Biochemist: The target is FliJ, a flagellar export protein from Palleronia pelagia. Which part of it does the binder face?

Structural biologist: A largely helical surface formed by two stretches of the chain, one near each end, with hydrophobic side chains flanked by charged ones. All structures here are modeled, so every effect on binding is a prediction, not a measurement.

Biochemist: The target sequence is: MSGRRDGNLAGMADLAGMIRDSELAKVARTLQHMARIEADIARLRDSLARRGAEGDLDAARQTGMDLVWAGQVDAQIRRKLGQLAALRASHEAALSDARRAFGRAEVLSKLSEAARQGKRR

The starting minibinder, our initial reference, is: SSFKKILKKMSKSELKKLMKKFMKKNGFTPEEQKALIAFLKDPSANKEKLKKLINSDDSVKERLKALLSDPDFIEVMVAIAKS

The predicted pose of the binder on its target:
């Protein structure tokens, strides 16, 4: 007979673990979202570079539809850079939250274990 | 330290009332308090319901983080475990 009281502290440790797992999932989702936006920006920049080189050979495109198109792509890149900056801040917050959630789970697990053992004195 | 000494003098019934006061102070509705208390009494039977709540309602999750980070609440729960 170990002398352990009921699962209140163990239940709290389990609860802290569920919160930790939720925070870790958020970190993973944020990283995936950032990677998609970074890839989108790279594709848009590549299309500007290719079209710019071709536009020198087609004067009608340089002065008309290419200028409108390039402006639209540039606006898309600026919007995606703003999204990425917000996601980077969100990612740092999510990492901080995950570290705190891990620490809470660790503390409660140790308190639960100590309560199970700590009747010696 | 003086809080810990006060808790040692309290009955288990008084400690459980104090536990509920911490839950109320942290904004848990009566229904949320019932779910949390049920989970603490029988984690395996109530785990999925609480997990769904944590994952679907960021407000509940934030209040749980605050509760679990409150050192006075932790001392109350330790006192209950020892009583």
């Amino acid at each position: 007979m170990s002398g352990r009281r009921d699962g209140n502290l163990a239940g709290m440790a389990d609860l802290a673990g569920m919160i930790r797992d939720s925070e870790l999932a958020k970190v993973a989702r944020t990283l995936q979202h950032m990677a998609r936006i970074e890839a989108d920006i790279a594709r848009l920049r590549d299309s500007l570079a290719r079209r710019g080189a071709e536009g020198d050979l087609d004067a009608a495109r340089q002065t008309g539809m290419d200028l409108v198109w390039a402006g639209q792509v540039d606006a898309q890149i600026r919007r995606k850079l703003g999204q990425l900056a917000a996601l980077r801040a969100s990612h740092e917050a999510a990492l901080s939250d995950a570290r705190r959630a891990f620490g809470r789970a660790e503390v409660l697990s140790k308190l639960s274990e100590a309560a199970r053992q700590g009747k010696r004195r | 330290s003086s809080f810990k000494k006060i808790l040692k003098k309290m009955s288990k019934s008084e400690l459980k009332k104090l536990m509920k006061k911490f839950m109320k102070k942290n904004g848990f509705t009566p229904e949320e308090q019932k779910a949390l208390i049920a989970f603490l009494k029988d984690p395996s039977a109530n785990k999925e319901k609480l997990k769904k709540l944590i994952n679907s309602d960021d407000s509940v999750k934030e209040r749980l983080k605050a509760l679990l980070s409150d050192p006075d609440f932790i001392e109350v729960m330790v006192a209950i475990a020892k009583s």

The first candidate mutates the binder's Lys47 to Arg in helix 4 and Leu68 to Phe in helix 5. What happens?

Structural biologist: Predicted binding is reduced. Lys47 only grazes the target's Met18, whereas Arg rests against it and forms a salt bridge with Asp14. Leu68 lies against the target's Leu15 and Ala16, and Phe also reaches Met12, Ile19 and Leu108. However, the binder's Ile54 loses the target's Met18. The larger ring may shift the fit, so extra contacts need not help.

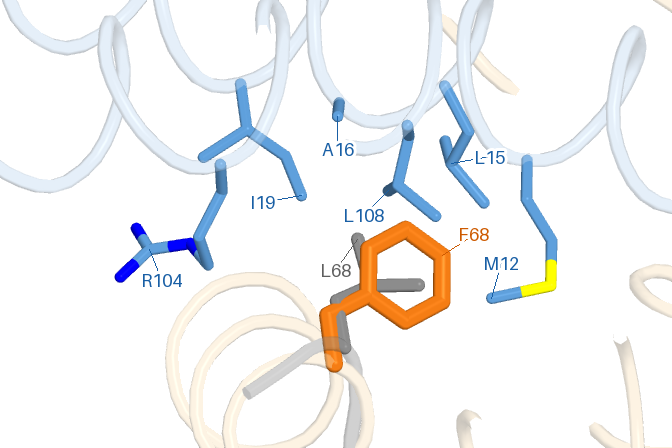
Leu68 to Phe beside the target's Met12, Leu15, Ala16, Ile19 and Leu108, with the old side chain gray, the new one orange and target residues blue. The close-ups each come from a single predicted structure, whose polar contacts are dashed; the discussion ignores those that don't recur across predictions.

Biochemist: What about Lys12 to Ser in helix 2, with Met77 to Asn in helix 6?

Structural biologist: Predicted binding is improved, and this becomes the reference. Lys12 sits near the target's Arg5, positive against positive, while Ser makes no lasting contact. Asn77 keeps methionine's contacts with the target's Asn8 and Met12, and its amide adds a hydrogen bond to Asn8. The binder's Ile74 also gains the target's Leu108. Less repulsion and better polar pairing could both contribute.

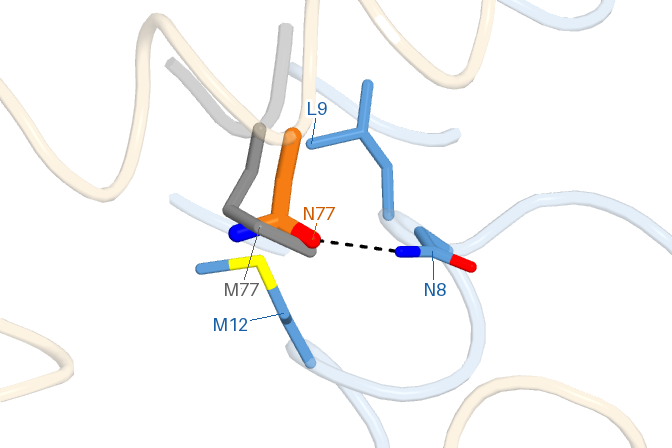
Met77 to Asn, with the target's Asn8, Leu9 and Met12.

Biochemist: And Asn77 back to Met, plus Lys82 to Arg in the same helix?

Structural biologist: That is inferior by the score. The hydrogen bond to the target's Asn8 disappears, as does Ile74's contact with the target's Leu108. Arg82 brushes the target's Lys119, where lysine has no steady partner. This supports a role for Asn77, although the arginine could share the blame.

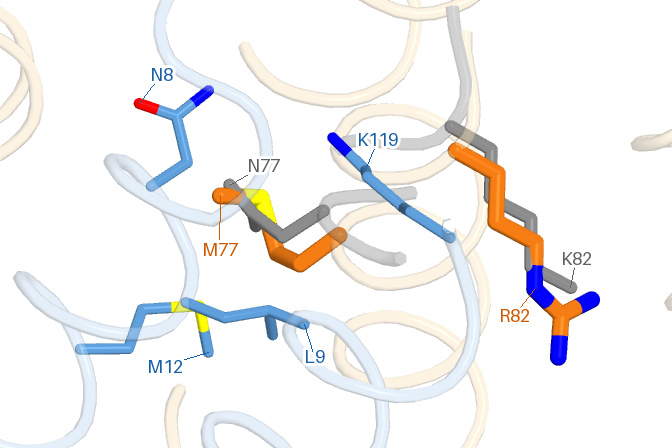
Asn77 to Met and Lys82 to Arg, with the target's Asn8, Met12 and Lys119.

Biochemist: How does Phe39 to Tyr in helix 3 fare with Lys47 to Arg?

Structural biologist: Predicted binding is essentially unchanged, so the reference stays. Phe39 covers the target's Gly11, Leu15 and Met18. Tyr gives up Gly11 but hydrogen-bonds to Asp14 and the Leu15 backbone, while Arg47 again pairs with the target's Asp14. These polar gains may only repay the cost of shedding water.

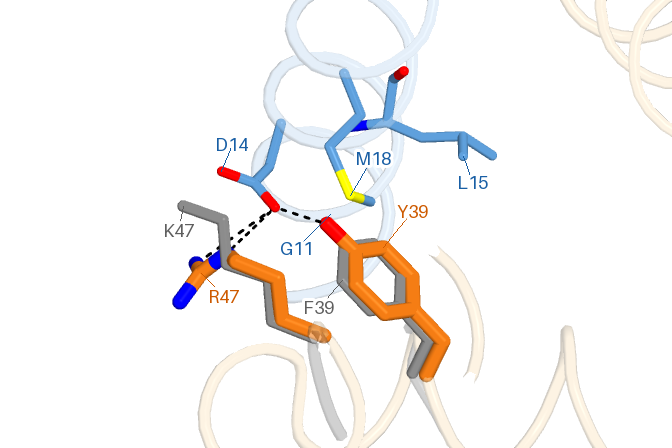
Phe39 to Tyr and Lys47 to Arg, with the target's Gly11, Asp14, Leu15 and Met18.

Biochemist: Take Lys61 to Leu and Ser69 to Asp, both in helix 5.

Structural biologist: The candidate is about level by the score and is not kept. Leu61 still touches the target's Ile19 and Ser22, but lacks lysine's hydrogen bond to Ser22 and salt bridge to Glu23. Ser69 hardly reaches the target's Arg104, whereas Asp pairs with both Arg100 and Arg104. Other contacts rearrange too, and gains may offset losses.

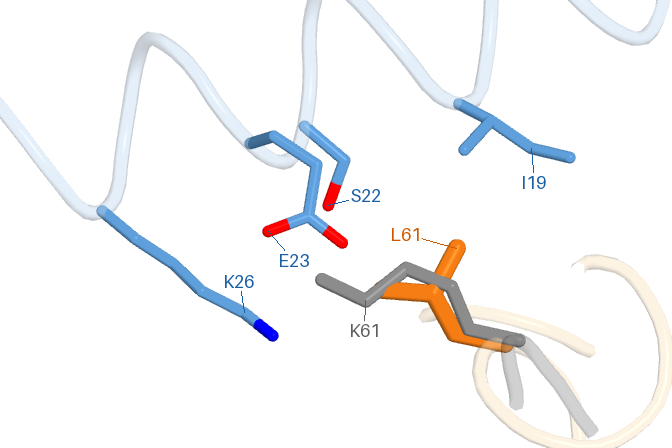
Lys61 to Leu, with the target's Ile19, Ser22, Glu23 and Lys26.

Biochemist: What comes of Leu68 to Phe with Asn77 to Val?

Structural biologist: They are predicted to destabilize the complex greatly, leaving no reliable binding arrangement. In the reference, Leu68 nestles among the target's Met12, Leu15, Ala16 and Leu108. Phe may crowd that patch, while Val cannot supply the side-chain hydrogen bond to the target's Asn8 and favors helices less than leucine or methionine would.

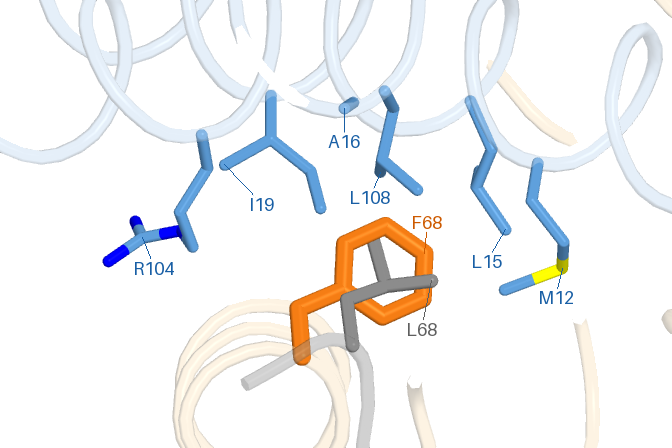
Leu68 to Phe, with the target's Met12, Leu15, Ala16 and Leu108.

Biochemist: Suppose Phe39 to Tyr comes with Leu50 to Ile in helix 4.

Structural biologist: Predicted binding hardly moves, and the reference stands. Tyr keeps the ring's contacts and hydrogen-bonds to the target's Gly11 backbone. Leu50 leans on the target's Leu15, while Ile only skims Leu15 and Met18. The binder's Leu40 loses the target's Gly11. These conservative swaps seem tolerated without offering an advantage.

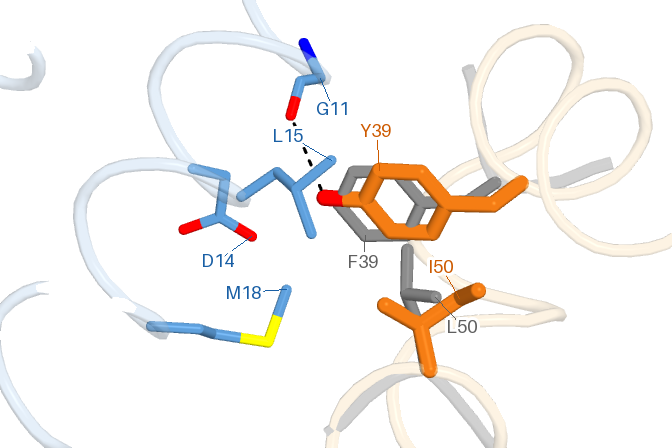
Phe39 to Tyr and Leu50 to Ile, with the target's Gly11, Leu15 and Met18.

Biochemist: And Asp42 to Glu in a loop, with Lys65 to Gln in helix 5?

Structural biologist: This pair reduces predicted binding. Neither acid at 42 steadily touches the target. Lys65 lies along the target's Ile19, Glu23 and Arg104, forming a salt bridge with Glu23, and Gln retains only Ile19. Losing that bridge probably outweighs relief from the like charge of Arg104.

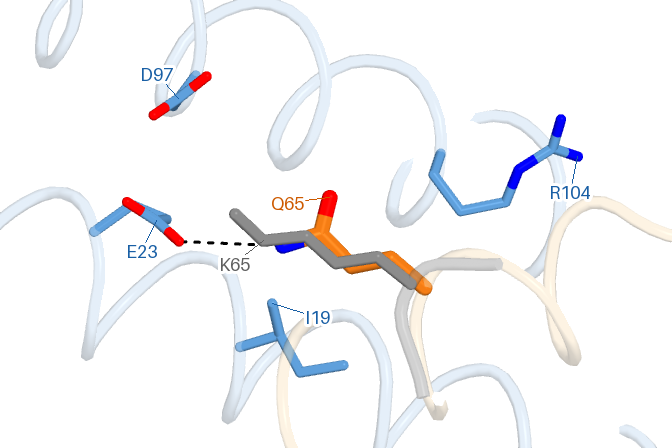
Lys65 to Gln, with the target's Ile19, Glu23 and Arg104.

Biochemist: What does Ile54 to Ala in helix 4 do alongside Leu68 to Phe?

Structural biologist: The result is far inferior by the score, with no trustworthy placement of the binder. Ile54 normally meets the target's Met18, which Ala may be too short to reach. Phe68 has now accompanied a loss with different partners, making its bulk a suspect.

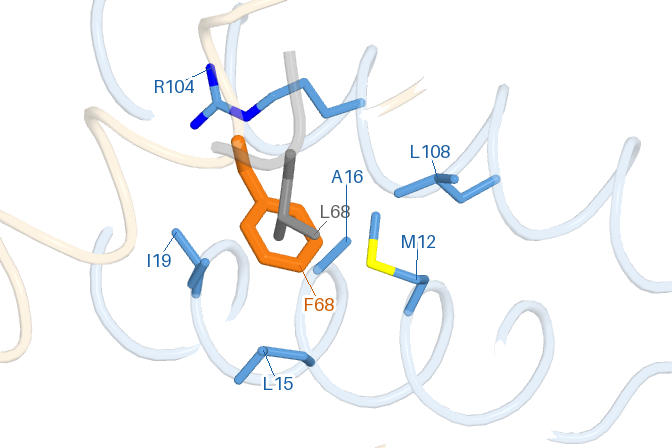
Leu68 to Phe amid the target's Met12, Leu15, Ala16 and Leu108.

Biochemist: How about Lys47 to Met and Ser69 to Pro?

Structural biologist: Predicted binding drops sharply, and the docking is too uncertain to read contacts. In the reference, Lys47 touches the target's Met18 and Ser69 lies at the fringe of its Arg104. Proline lacks a backbone amide hydrogen and may distort helix 5 right beside Leu68, though Met47 cannot be cleared.

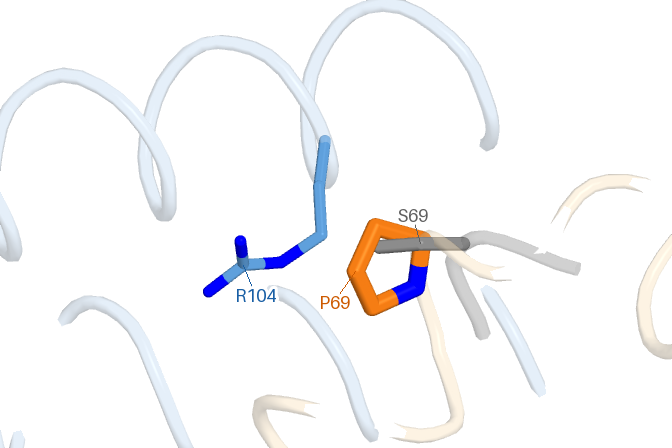
Ser69 to Pro, with the target's Arg104.

Biochemist: Consider Lys61 to Phe with Lys65 to Tyr.

Structural biologist: Strong destabilization of the complex is predicted, and no dependable arrangement emerges. Both lysines normally run past the target's Ile19 and pair with Glu23. Aromatic rings supply no positive charge and may be too bulky for these neighboring helical turns.

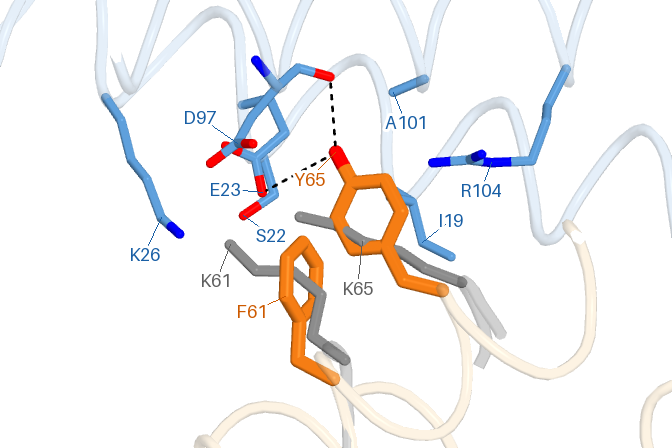
Lys61 to Phe and Lys65 to Tyr, with the target's Ile19, Ser22, Glu23 and Arg104.

Biochemist: What if Lys65 to Tyr comes with Lys51 to Ile in helix 4?

Structural biologist: Predicted binding is greatly reduced. Ile51 touches the target's Met18 just as lysine does. Tyr65 keeps the target's Arg104 but loses Ile19 and the Glu23 salt bridge, making it the likelier cause, even though the binder's Leu64 picks up Ile19.

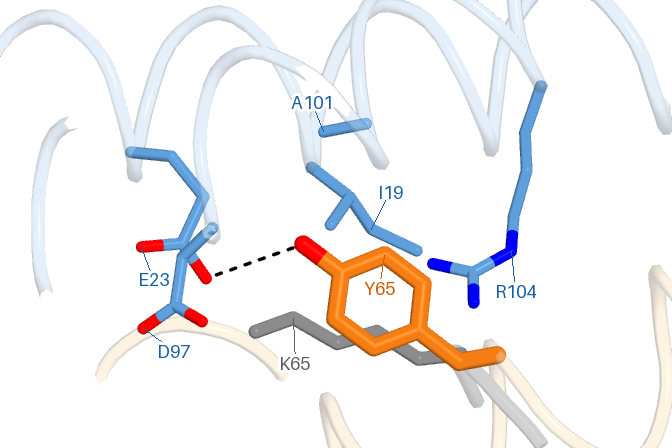
Lys65 to Tyr, with the target's Ile19, Glu23 and Arg104.

Biochemist: And Lys51 to Tyr with Lys65 to Gln?

Structural biologist: By the score, it is inferior. Tyr51 preserves contact with the target's Met18, but Gln65 makes only glancing contact with the target's Ile19, Arg100, Ala101 and Arg104. Again the missing bridge to Glu23 is a plausible explanation.

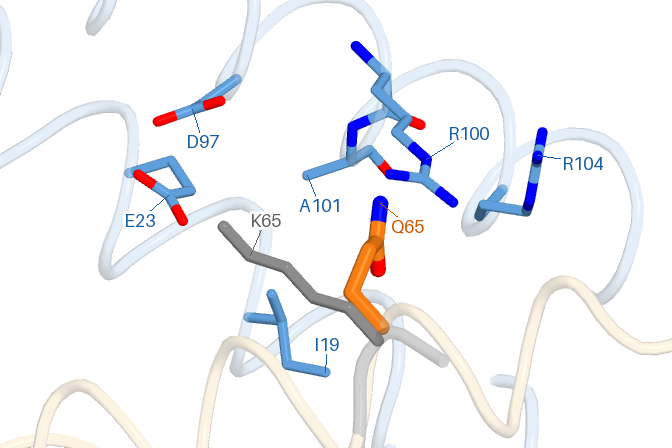
Lys65 to Gln, with the target's Ile19, Glu23, Arg100 and Arg104.

Biochemist: Where do Leu68 to Ile and Asn77 to Ala leave us?

Structural biologist: With much weaker predicted binding and no credible docked structure. Ile has leucine's size but branches closer to the backbone, so it may fit poorly against the target's Met12 and Leu15. Ala also removes the amide that pairs with the target's Asn8.

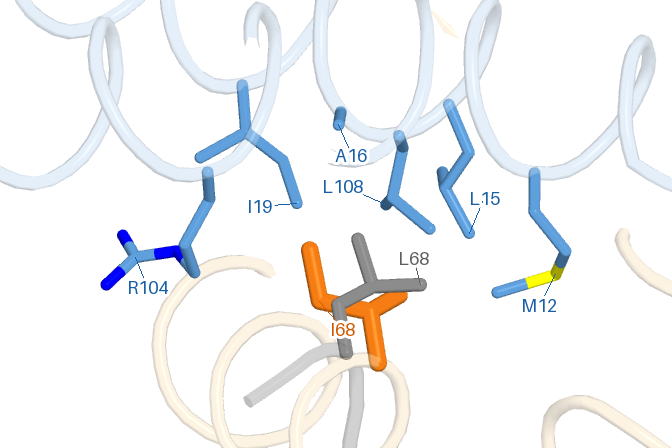
Leu68 to Ile, with the target's Met12, Leu15, Ala16 and Leu108.

Biochemist: What about Ile54 to Val and Asn77 to Trp?

Structural biologist: These are predicted to destabilize the complex severely, and the binder's position is unresolved. Val shortens the side chain facing the target's Met18. Trp puts a large ring where a small amide meets the target's Asn8 and Met12, so crowding is possible.

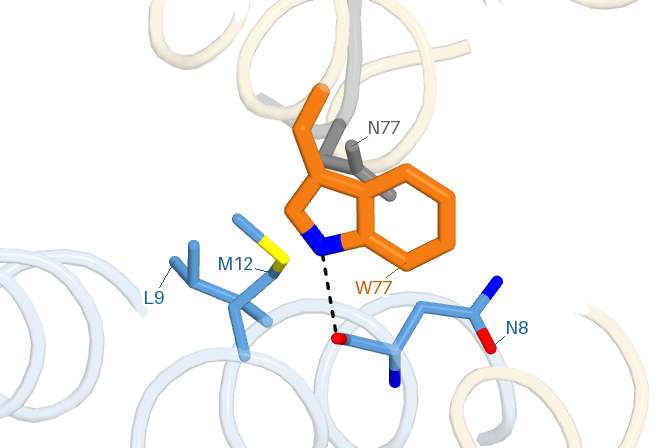
Asn77 to Trp, with the target's Asn8, Leu9 and Met12.

Biochemist: Then Ile54 to Val with Ser69 to Asp?

Structural biologist: Predicted binding is about the same, so neither is adopted. Val54 contacts the target's Ile19 instead of Met18, and Asp69 forms a salt bridge with the target's Arg104. Valine appears tolerable here, which points to Trp77 as the previous candidate's larger problem.

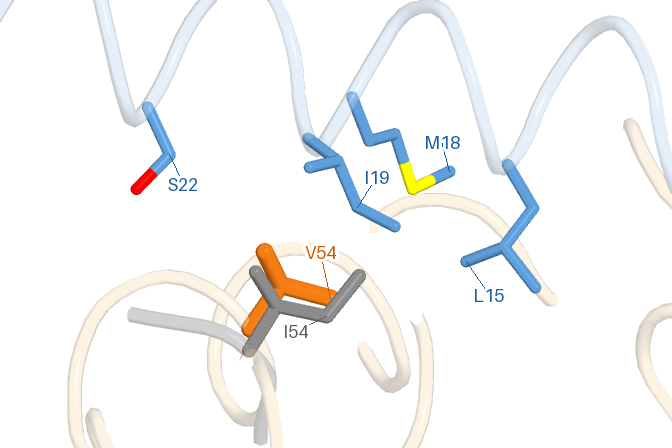
Ile54 to Val, with the target's Leu15, Met18 and Ile19.

Biochemist: How does Phe39 to Lys do with Ser69 to Asp?

Structural biologist: It is superior by the score and becomes the reference. Lys39 gives up the ring's contacts with the target's Gly11 and Met18, but keeps Leu15 and forms a salt bridge with Asp14, as the binder's Lys47 now does too. Asp69 lies against the target's Arg104 and pairs with it. The binder's Leu36 gains the target's Leu15, while its Leu50 and Leu64 lose it. Charge matching on both flanks plausibly helps. The other Asp69 candidates show no net gain, hinting that Lys39 matters, but neither mutation appears alone.

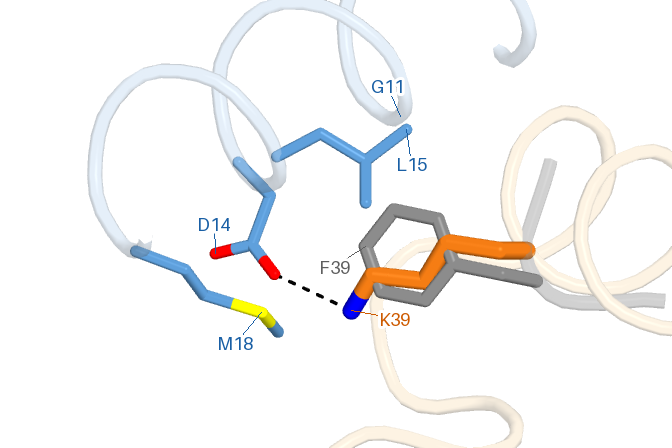
Phe39 to Lys, with the target's Gly11, Asp14, Leu15 and Met18.

Biochemist: From there, what about Lys65 to Asn and Leu68 to Ala?

Structural biologist: Predicted binding is heavily reduced. Asn65 loses the salt bridge and only brushes the target's Ile19 and Glu23. Ala68 abandons the target's Met12, Leu15, Ala16 and Leu108, keeping faint contact with Arg104. Both side chains seem too short for their partners.

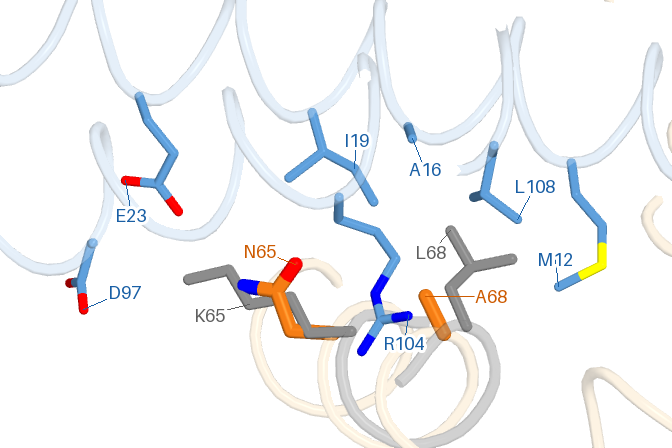
Lys65 to Asn and Leu68 to Ala, with the target's Met12, Ala16, Ile19, Glu23 and Leu108.

Biochemist: And the binder's Met19 to Leu in helix 2, with Lys61 to Leu?

Structural biologist: They are predicted to leave the complex about as stable, so the reference holds. Either residue at 19 just skirts the target's Asn8. Leu61 keeps the target's Ile19 but loses the polar links to Ser22 and Glu23. A new salt bridge from the binder's Asp58 to the target's Lys26 may compensate.

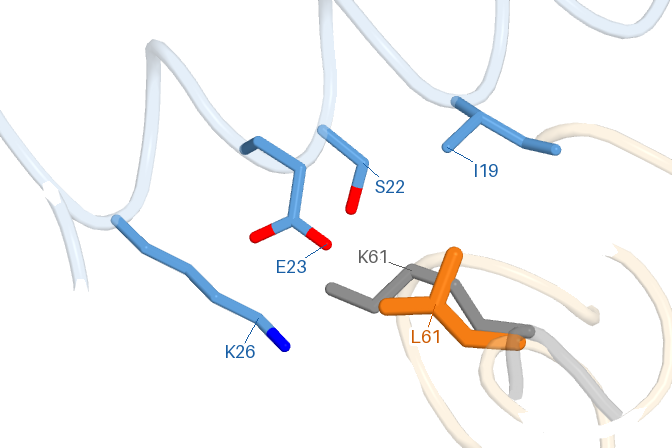
Lys61 to Leu beside the target's Ile19, Ser22, Glu23 and Lys26.

Biochemist: Which design is best overall?

Structural biologist: The one carrying Lys12 to Ser, Phe39 to Lys, Ser69 to Asp and Met77 to Asn. Its predicted binding is much improved over the start, and its interface is modeled with confidence. Its sequence is: SSFKKILKKMSSSELKKLMKKFMKKNGFTPEEQKALIAKLKDPSANKEKLKKLINSDDSVKERLKALLDDPDFIEVNVAIAKS

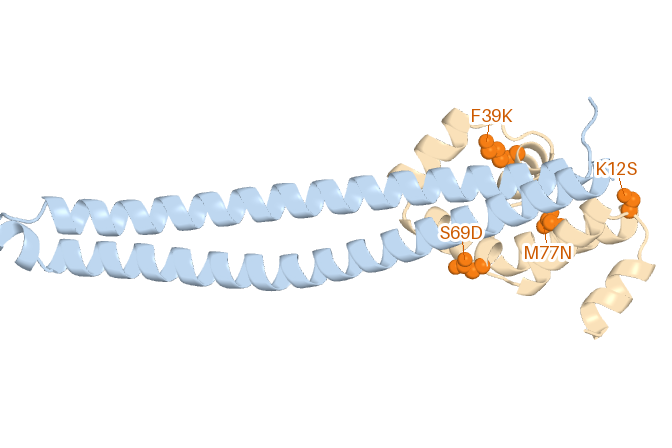
The final complex, with the target pale blue, the binder pale orange and side chains that differ from the start as orange spheres.

Biochemist: So what does this target want from a binder?

Structural biologist: The predictions favor a hydrophobic center with matched polar edges. On the binder, that means leucine at 68 against the target's Met12, Leu15, Ala16 and Leu108, supported by Leu36, Leu40, Ile54, Phe73 and Ile74. Around it, they favor lysine at 65 for the target's Glu23, lysines at 39 and 47 for its Asp14, aspartate at 69 for its Arg104, and a small amide at 77 for its Asn8. Binder position 61 tolerates leucine, and 54 tolerates valine.

They argue against changing the size or branching of Leu68, removing the charge at 65, replacing Asn77 with a hydrophobic residue, or putting proline at 69, and possibly against a positive charge near the target's Arg5. Because the mutations come in pairs, each preference is an inference.